User: The target is an HMA domain-containing protein from Lactobacillaceae, possibly just one domain of it. Its sequence is: MSGENIMEKTYAVEGMKCQGCVDTVTEKISNVSGVTNASVSLENNNVTVSGDFEENELKSSLDDTHYNIK

The starting antibody Fv is: VH: QVQLTESGPGLVAPSQSLSITCTVSGFSLSSHNVHWVRQPPGKGLEWLVVIEQNGNTYYNSALKSRLSISKDNSKSQVFLKMNSLQTDDTAMYYCARIGKANYWGQGTTLTVSS VL: DIELTQSPATLSVTPGDSVSLSCRASQSDDLDIHWYQQKSHESPRLLIKYEDELVSGIPSRFSGSGSGTDFTLSINSVETEDFGMYFCQQLYGHPWTFGGGTKLEIK

Predicted complex (target, then binder):
């Protein structure tokens, strides 16, 4: 935790139109291994992800949806 | 090339348990979700369960008490179990990736009969 | 659970007719709707994803539309190979659900 390679990155997210979309993206991203926080912004069409995670796993977490992480 | 292949027992007696295996190739189970869908003869499609890349599972609420799913990422296999089989569980069982990409196995038939 | 109601249950047409198949959802939200064709003894084949996106390799006579609770698969000038079953599927929330299907048959 403290002293690990904790990173925070912001990714554009395509396909979000409503609060229900935000809730779905938040849930999917938060369940990715190593993610400690996910903050989705509908207004900015992005998600800010904190933790020690693999980017490929973030992208794959949305495979079942029409949302895309850029 | 993505492929999914189902294998199961074919014929099972009522009240027994089903175990079907989905063997995948061309992708990693640690990166993609796998769904199970069944179709009784002459009837529609019924979604059963998903096992997600991270191991989370979501079940058809009507069948949840009888279903379980697990996987072995290193063997590229997903396992579906269903307890207390009845004749109306007779169906074609498919494993699939559904969503942005859509890949279906060819299915395996389960017949529940005495 | 989100229920999908497809209508009509059976649609009898002559090749060359244009048709529309209906899928109505029990609730409205950011629904994702896929449309499948299934012929006898085959796995479902995806035609339209996300309401209106035609899948690569599917003939352009197929199209999808709709929003809210009402979704439509349209076939412009039905061909003989189009007869079979058509299903809609929602991918928004678990459990995922399919409609009961529409049978497209020759008149």
């Amino acid at each position: 935790m403290s002293g690990e390679n904790i990173m925070e990155k912001t990714y554009a997210v395509e396909g979000m139109k409503c609060q229900g979309c935000v809730d779905t993206v938040t849930e999917k991203i938060s369940n990715v291994s190593g993610v400690t926080n996910a903050s989705v912004s509908l207004e900015n069409n992005n998600v800010t992800v904190s933790g020690d995670f693999e980017e490929n796993e973030l992208k794959s977490s949305l495979d079942d949806t029409h949302y895309n992480i850029k | 090339q993505v492929q999914l292949t189902e294998s199961g027992p074919g014929l099972v007696a009522p009240s027994q348990s089903l175990s079907i295996t989905c063997t995948v190739s061309g992708f990693s189970l640690s990166s993609h979700n796998v769904h199970w869908v069944r179709q009784p003869p002459g009837k529609g499609l019924e979604w059963l369960v998903v096992i997600e890349q991270n191991g989370n599972t979501y079940y058809n609420s009507a069948l949840k008490s009888r279903l379980s799913i697990s996987k072995d990422n290193s063997k590229s296999q997903v396992f579906l179990k269903m307890n207390s089989l009845q004749t109306d569980d007779t169906a074609m069982y498919y494993c699939a990736r559904i969503g942005k990409a859509n890949y279906w196995g060819q299915g395996t038939t389960l017949t529940v009969s005495s | 659970d989100i229920e999908l109601t497809q209508s009509p249950a059976t649609l009898s047409v002559t090749p060359g007719d244009s048709v529309s198949l209906s899928c109505r959802a029990s609730q409205s939200d950011d629904l994702d709707i896929h449309w499948y064709q299934q012929k006898s003894h085959e796995s479902p084949r995806l035609l339209i994803k996300y309401e209106d996106e035609l899948v690569s390799g599917i003939p352009s006579r197929f199209s999808g539309s709709g929003s809210g609770t009402d979704f439509t698969l349209s076939i412009n000038s039905v061909e003989t190979e189009d007869f079979g079953m058509y299903f809609c599927q929602q991918l928004y929330g678990h459990p995922w659900t399919f409609g009961g299907g529409t049978k497209l048959e020759i008149k």

Where is the site?

Advisor: It covers helical stretches around target K28 and S60, and loops including D63 to N68. Binder residues here always carry VH or VL, numbered sequentially along each chain; bare residue numbers belong to the target. All structures and mutation effects are inferred from computed models of the interface, not measured.

User: The first step pairs VH K100I with VL D32H. What happens?

Advisor: VH K100 hydrogen-bonds to the backbone of L62, D63, T65 and Y67, while VL D32 rests against H66 and hydrogen-bonds to it. The pair is predicted to diminish binding. No reliable pose emerges. Isoleucine lacks lysine's amine for bonding to backbone carbonyls, a plausible cause, though either mutation could contribute.

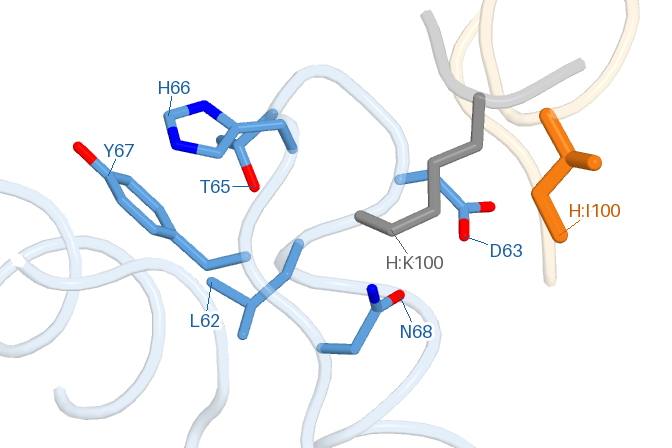
VH K100I laid onto the earlier pose near target L62, D63 and T65 to N68, with the old side chain gray, the new one orange and target residues blue. The close-ups each come from a single predicted structure, whose polar contacts are dashed; the text follows the consensus of the predictions, so the two can differ.

User: What about VL D32N with VL L91F?

Advisor: VL D32 bonds to H66, and VL L91 grazes D64. Predicted affinity is about unchanged, so the starting sequence remains the working design. Asparagine keeps the H66 contacts, suggesting the charge is dispensable. Phenylalanine lies against D64 and T65 without evident benefit.

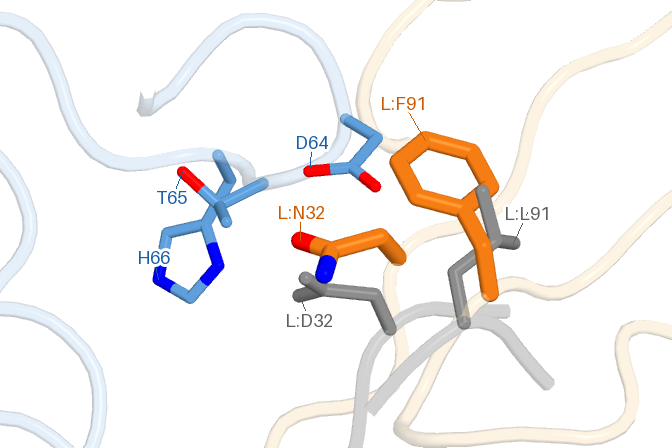
VL D32N and VL L91F with target D64, T65 and H66.

User: And VH N54G?

Advisor: VH N54, in CDR-H2, only brushes target N31. The variant comes out ahead in the prediction and becomes the working design. Glycine itself makes little contact, but VH E52 gains a hydrogen bond to N31, VH Q53 bonds to the S61 backbone, and VH N56 settles against N31. Glycine's flexibility may let the loop sit better.

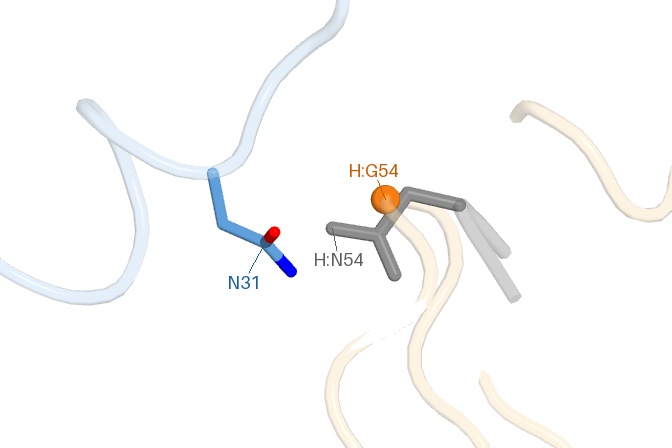
VH N54G beside target N31.

User: How does VH S31D fare?

Advisor: VH S31 hydrogen-bonds to S60 through its backbone. The mutant is a poorer predicted binder and is dropped. Its pose is uncertain, but an added negative charge may be unwelcome near acidic E57 and D63.

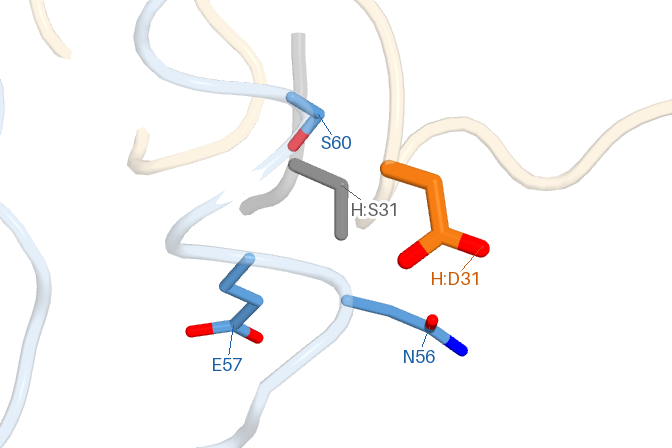
VH S31D with target N56, E57 and S60.

User: What does VH E52T do?

Advisor: VH E52 forms a salt bridge with K28 and a hydrogen bond with N31, but sits near the like charges of E27 and D64. Predicted affinity decreases sharply, so glutamate stays. The model finds no dependable pose. Threonine is short and neutral, and losing the salt bridge probably outweighs any relief from repulsion.

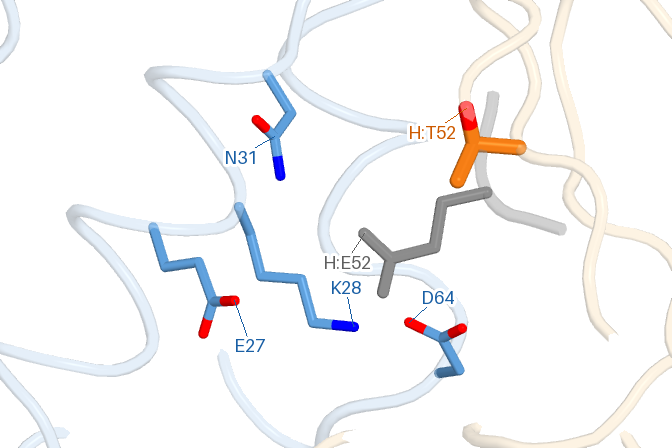
VH E52T with target E27, K28, N31 and D64.

User: Suppose VH K100I comes with VL D32R?

Advisor: VH K100 bonds to the target loop's backbone and leans on D63 and H66; VL D32 also holds H66. This combination is predicted to bind far worse and is discarded. It cannot be placed confidently. The missing amine is again a suspect, though a bulky arginine beside H66 may add trouble.

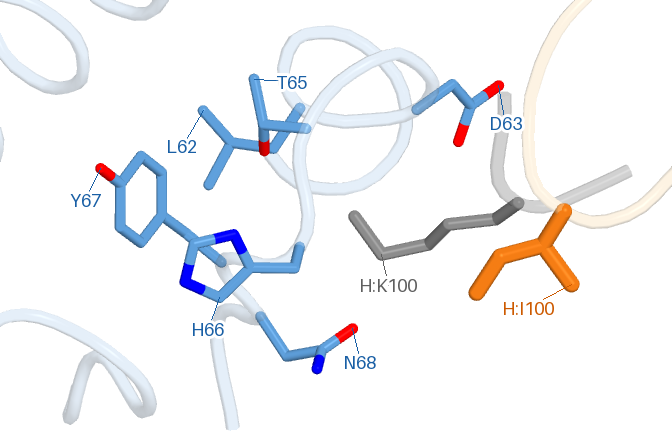
VH K100I laid onto the earlier pose near target L62, D63 and T65 to N68.

User: And VH K100Y with VL Y50D?

Advisor: VH K100 has those same contacts, while VL Y50 lies against T65 and H66 and bonds to the T65 backbone. The pair falls far behind in the prediction. With no trustworthy pose, I can only infer that tyrosine replaces the amine poorly, or that aspartate misses the ring's broad contact. Neither is kept.

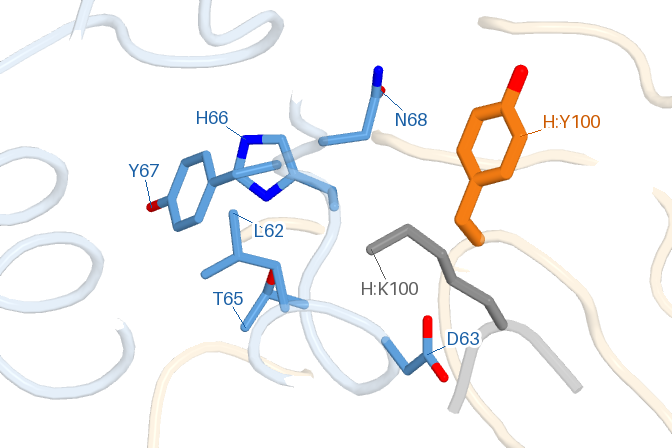
VH K100Y with target L62, D63 and T65 to N68.

User: Next is VH S31V with VH G99S.

Advisor: VH S31 has its backbone bond to S60, and VH G99 skims D63 and D64. Together the mutations are predicted to boost binding, and both are kept. Valine meets target N56, while serine bonds to the D63 backbone and rests on D64. VH K100 gains a bond to N68 but loses its backbone bond to D63, and VH E52 and VH N56 release N31. Either new side chain could supply the gain through a closer fit.

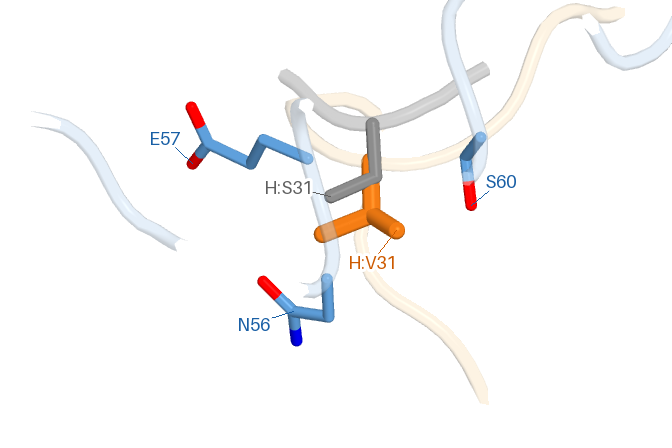
VH S31V with target N56, E57 and S60.

User: What about VH H35N plus VL L91V?

Advisor: In the working design, VH H35 hydrogen-bonds to D64, which VL L91 touches lightly. Predicted affinity decreases, so both are rejected. Valine still grazes D64, but asparagine makes no consistent contact. It may be too short to reach, although its effect is not isolated.

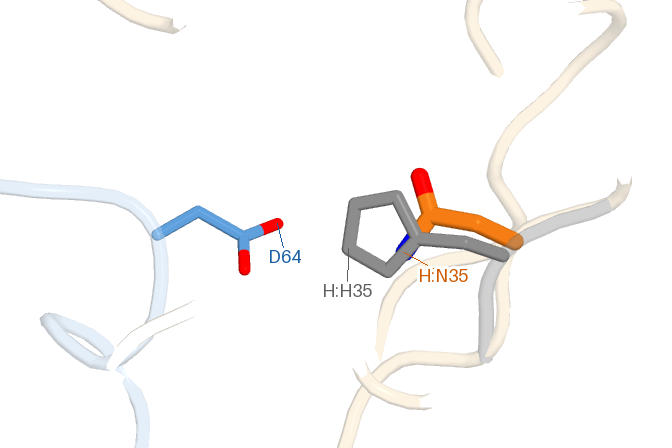
VH H35N near target D64.

User: And VL D30E with VL Y50W?

Advisor: VL D30 has no lasting target contact, and VL Y50 now only skims T65 and H66. This variant is a better predicted binder, and both mutations carry forward. Tryptophan lies against T65 and H66, while glutamate stays clear of the target. The larger ring is the likelier contributor, but the pair does not establish that.

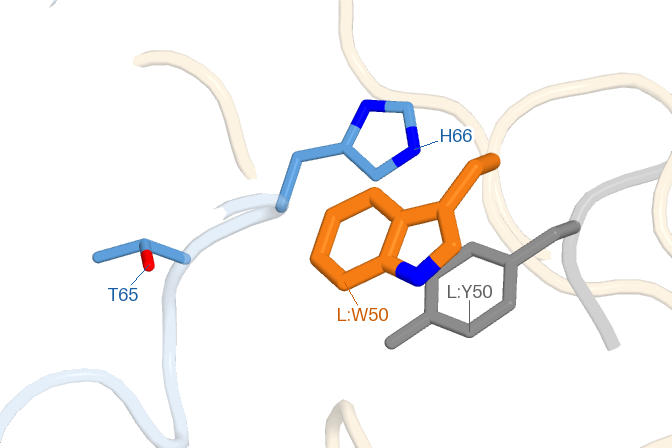
VL Y50W with target T65 and H66.

User: How do VH I98H and VH S99H do together?

Advisor: VH I98 brushes D64; VH S99 bonds to D64 and the D63 backbone. The pair is predicted to bind worse and is set aside. VH H98 makes only glancing contact, while VH H99 leans on D63 and bonds to the T65 backbone. VH K100 loses its contacts with L62, D63 and T65, suggesting that the histidines crowd it out.

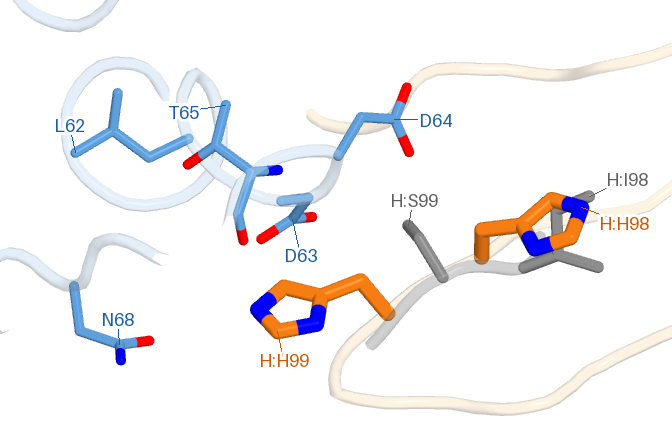
VH I98H and VH S99H with target L62 to T65 and N68.

User: What about VL Y92P alone?

Advisor: VL Y92, in CDR-L3, has no persistent contact with the target. The mutant comes out behind in the prediction, so tyrosine stays. Proline just reaches D64. VH V31 and VH K100 gain backbone bonds to S60 and D63 respectively, while VH S99 loses its bond to D63. These mixed shifts do not explain the result.

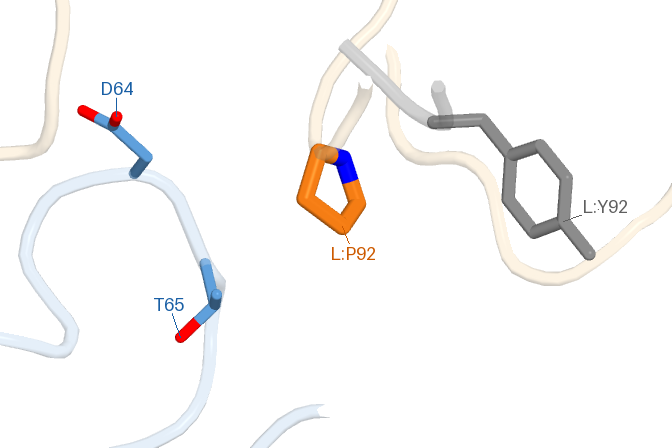
VL Y92P near target D64 and T65.

User: And VH K100S?

Advisor: VH K100 bonds to N68 and the backbone of L62, T65 and Y67, and rests against D63. Serine is predicted to diminish binding and is dropped. Only a faint contact with D63 remains. This single mutation supports the inference that lysine's reach and amine matter, consistent with the isoleucine and tyrosine variants.

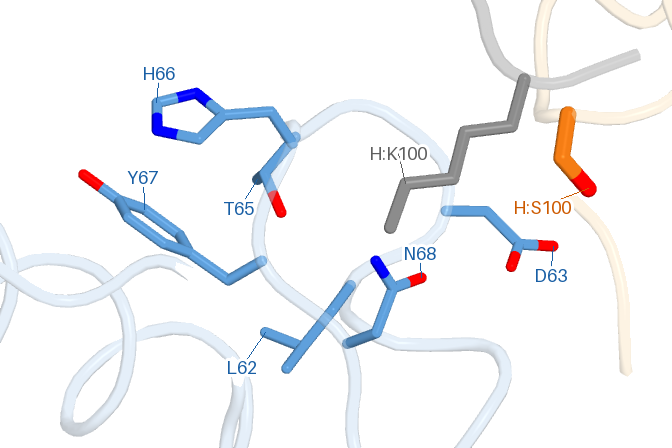
VH K100S with target L62, D63 and T65 to N68.

User: What follows from VH S99Q with VL W50V?

Advisor: VH S99 bonds to D63 and D64, and VL W50 covers T65 and H66. The result is a much poorer predicted binder, and the working design stands. Glutamine spreads across D63 to T65 and bonds to the T65 backbone, while valine reaches only H66. Crowding from glutamine, loss of the ring, or both could be responsible.

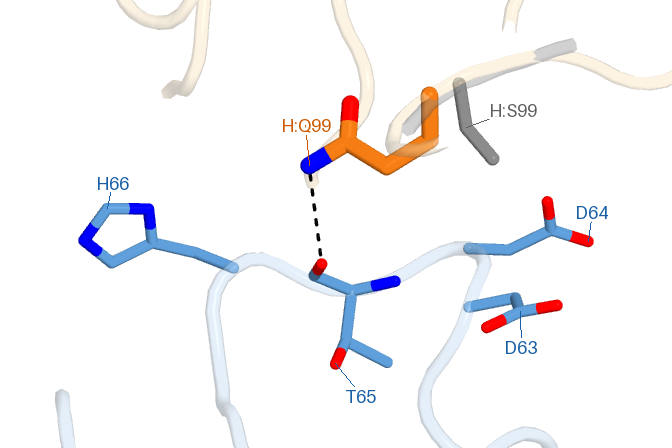
VH S99Q with target D63 to H66.

User: And VH V31K with VH S99N?

Advisor: VH V31 sits against target N56 and E57, and VH S99 holds D63 and D64. Predicted affinity decreases steeply, so neither is kept. Lysine only grazes S60, and asparagine rests on D64 and bonds to its backbone. VH N33 gains a backbone bond to D63, but VH Q53 loses E57 and S61. The larger side chains may push the binder off that helix.

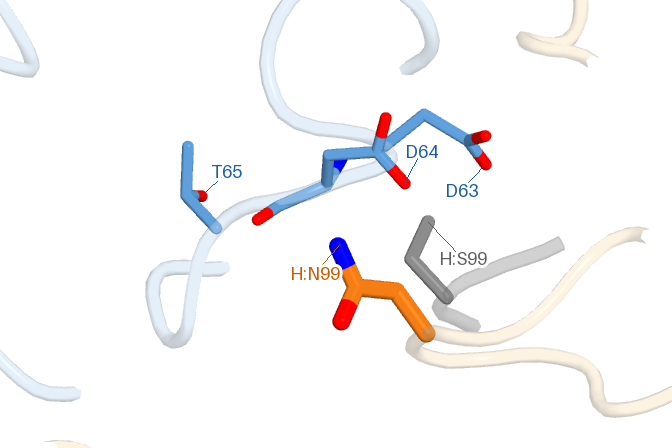
VH S99N with target D63, D64 and T65.

User: What about VH N56T with VH S99G?

Advisor: VH N56 has slight contact with N31, and VH S99 bonds to D63 and D64. The pair is predicted to bind better and joins the working design. Threonine nestles against N31, to which VH E52 and VH Y58 now hydrogen-bond. Glycine gives up serine's bonds, and VH V31 leaves target N56. VH K100 loses N68 but regains its backbone bond to D63. A better fit around N31 may offset the losses, though the mutations share the credit.

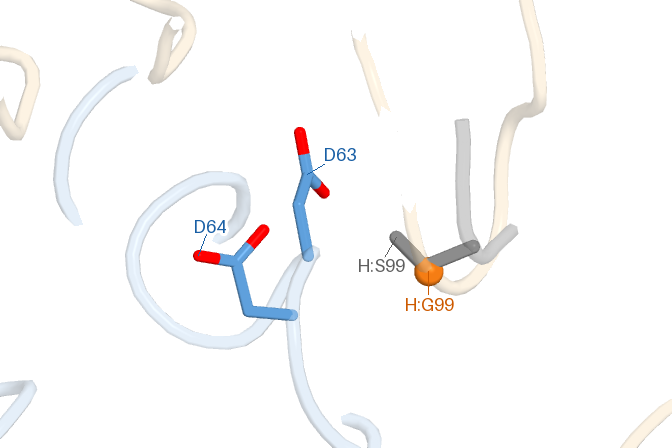
VH S99G with target D63 and D64.

User: And VH H32R together with VL Y92P?

Advisor: VH H32 hydrogen-bonds to D63, and VL Y92 now grazes G20. Predicted affinity increases, and both are adopted. Arginine lies along D63 and forms a salt bridge with it, while proline meets T24 and T65. VH V31 gains contact with E57, VH Q53 with S60 and VL E30 with G20, but VH H35 and VL W96 lose D64. Proline alone fell behind earlier, so the salt bridge is a plausible driver, though the surrounding sequence has also changed.

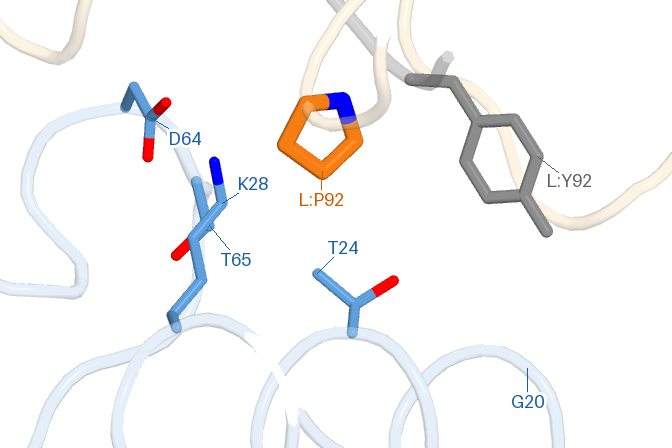
VL Y92P with target G20, T24, K28, D64 and T65.

User: What does VL D32S do?

Advisor: VL D32 still rests against H66 and hydrogen-bonds to it. Predicted binding stays about level, and aspartate is retained. Serine hardly reaches H66, suggesting that this bond contributes little.

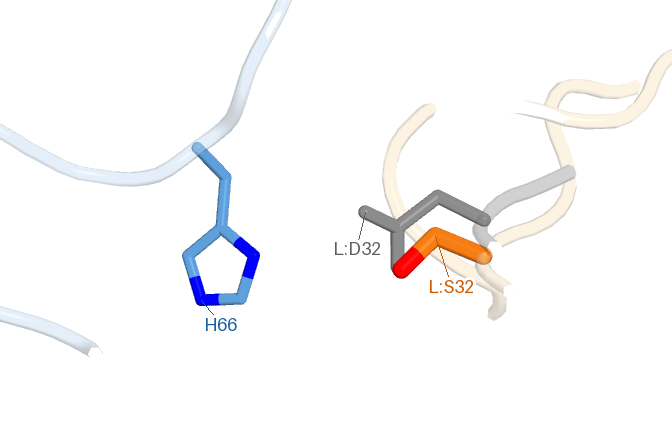
VL D32S beside target H66.

User: Which design is best overall?

Advisor: The working design from the VH H32R and VL Y92P step, which is predicted to bind far better than the start, with a confidently modelled interface. It carries VH S31V, VH H32R, VH N54G, VH N56T, VL D30E, VL Y50W and VL Y92P, with VH 99 back to glycine.

Its sequence is: VH: QVQLTESGPGLVAPSQSLSITCTVSGFSLSVRNVHWVRQPPGKGLEWLVVIEQGGTTYYNSALKSRLSISKDNSKSQVFLKMNSLQTDDTAMYYCARIGKANYWGQGTTLTVSS VL: DIELTQSPATLSVTPGDSVSLSCRASQSDELDIHWYQQKSHESPRLLIKWEDELVSGIPSRFSGSGSGTDFTLSINSVETEDFGMYFCQQLPGHPWTFGGGTKLEIK

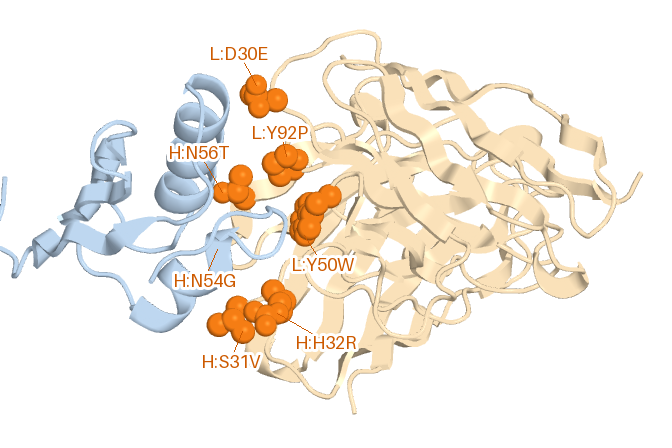
The final complex, with the target pale blue, the binder pale orange and side chains that differ from the start as orange spheres.

User: So what does this target want from a binder?

Advisor: The predictions most clearly favor lysine at VH 100, reaching the backbone of the target loop from L62 to Y67, and glutamate at VH 52, pairing with K28. Glycine at VH 54 also helps, apparently by letting its neighbors engage N31 and S61. The final model adds hydrogen bonds from VH Q53 to the helix around S60, and from VH Y58 and VL H94 to E27.

From paired mutations, they more tentatively favor arginine at VH 32 against D63, a large aromatic at VL 50 over T65 and H66, compact valine at VH 31 and threonine at VH 56, and glycine or serine at VH 99. VL 32 tolerates asparagine or serine, and proline at VL 92 depends on context.

They argue against replacing VH K100 or VH E52, placing aspartate or possibly lysine at VH 31, going larger than serine at VH 99, and removing the ring at VL 50.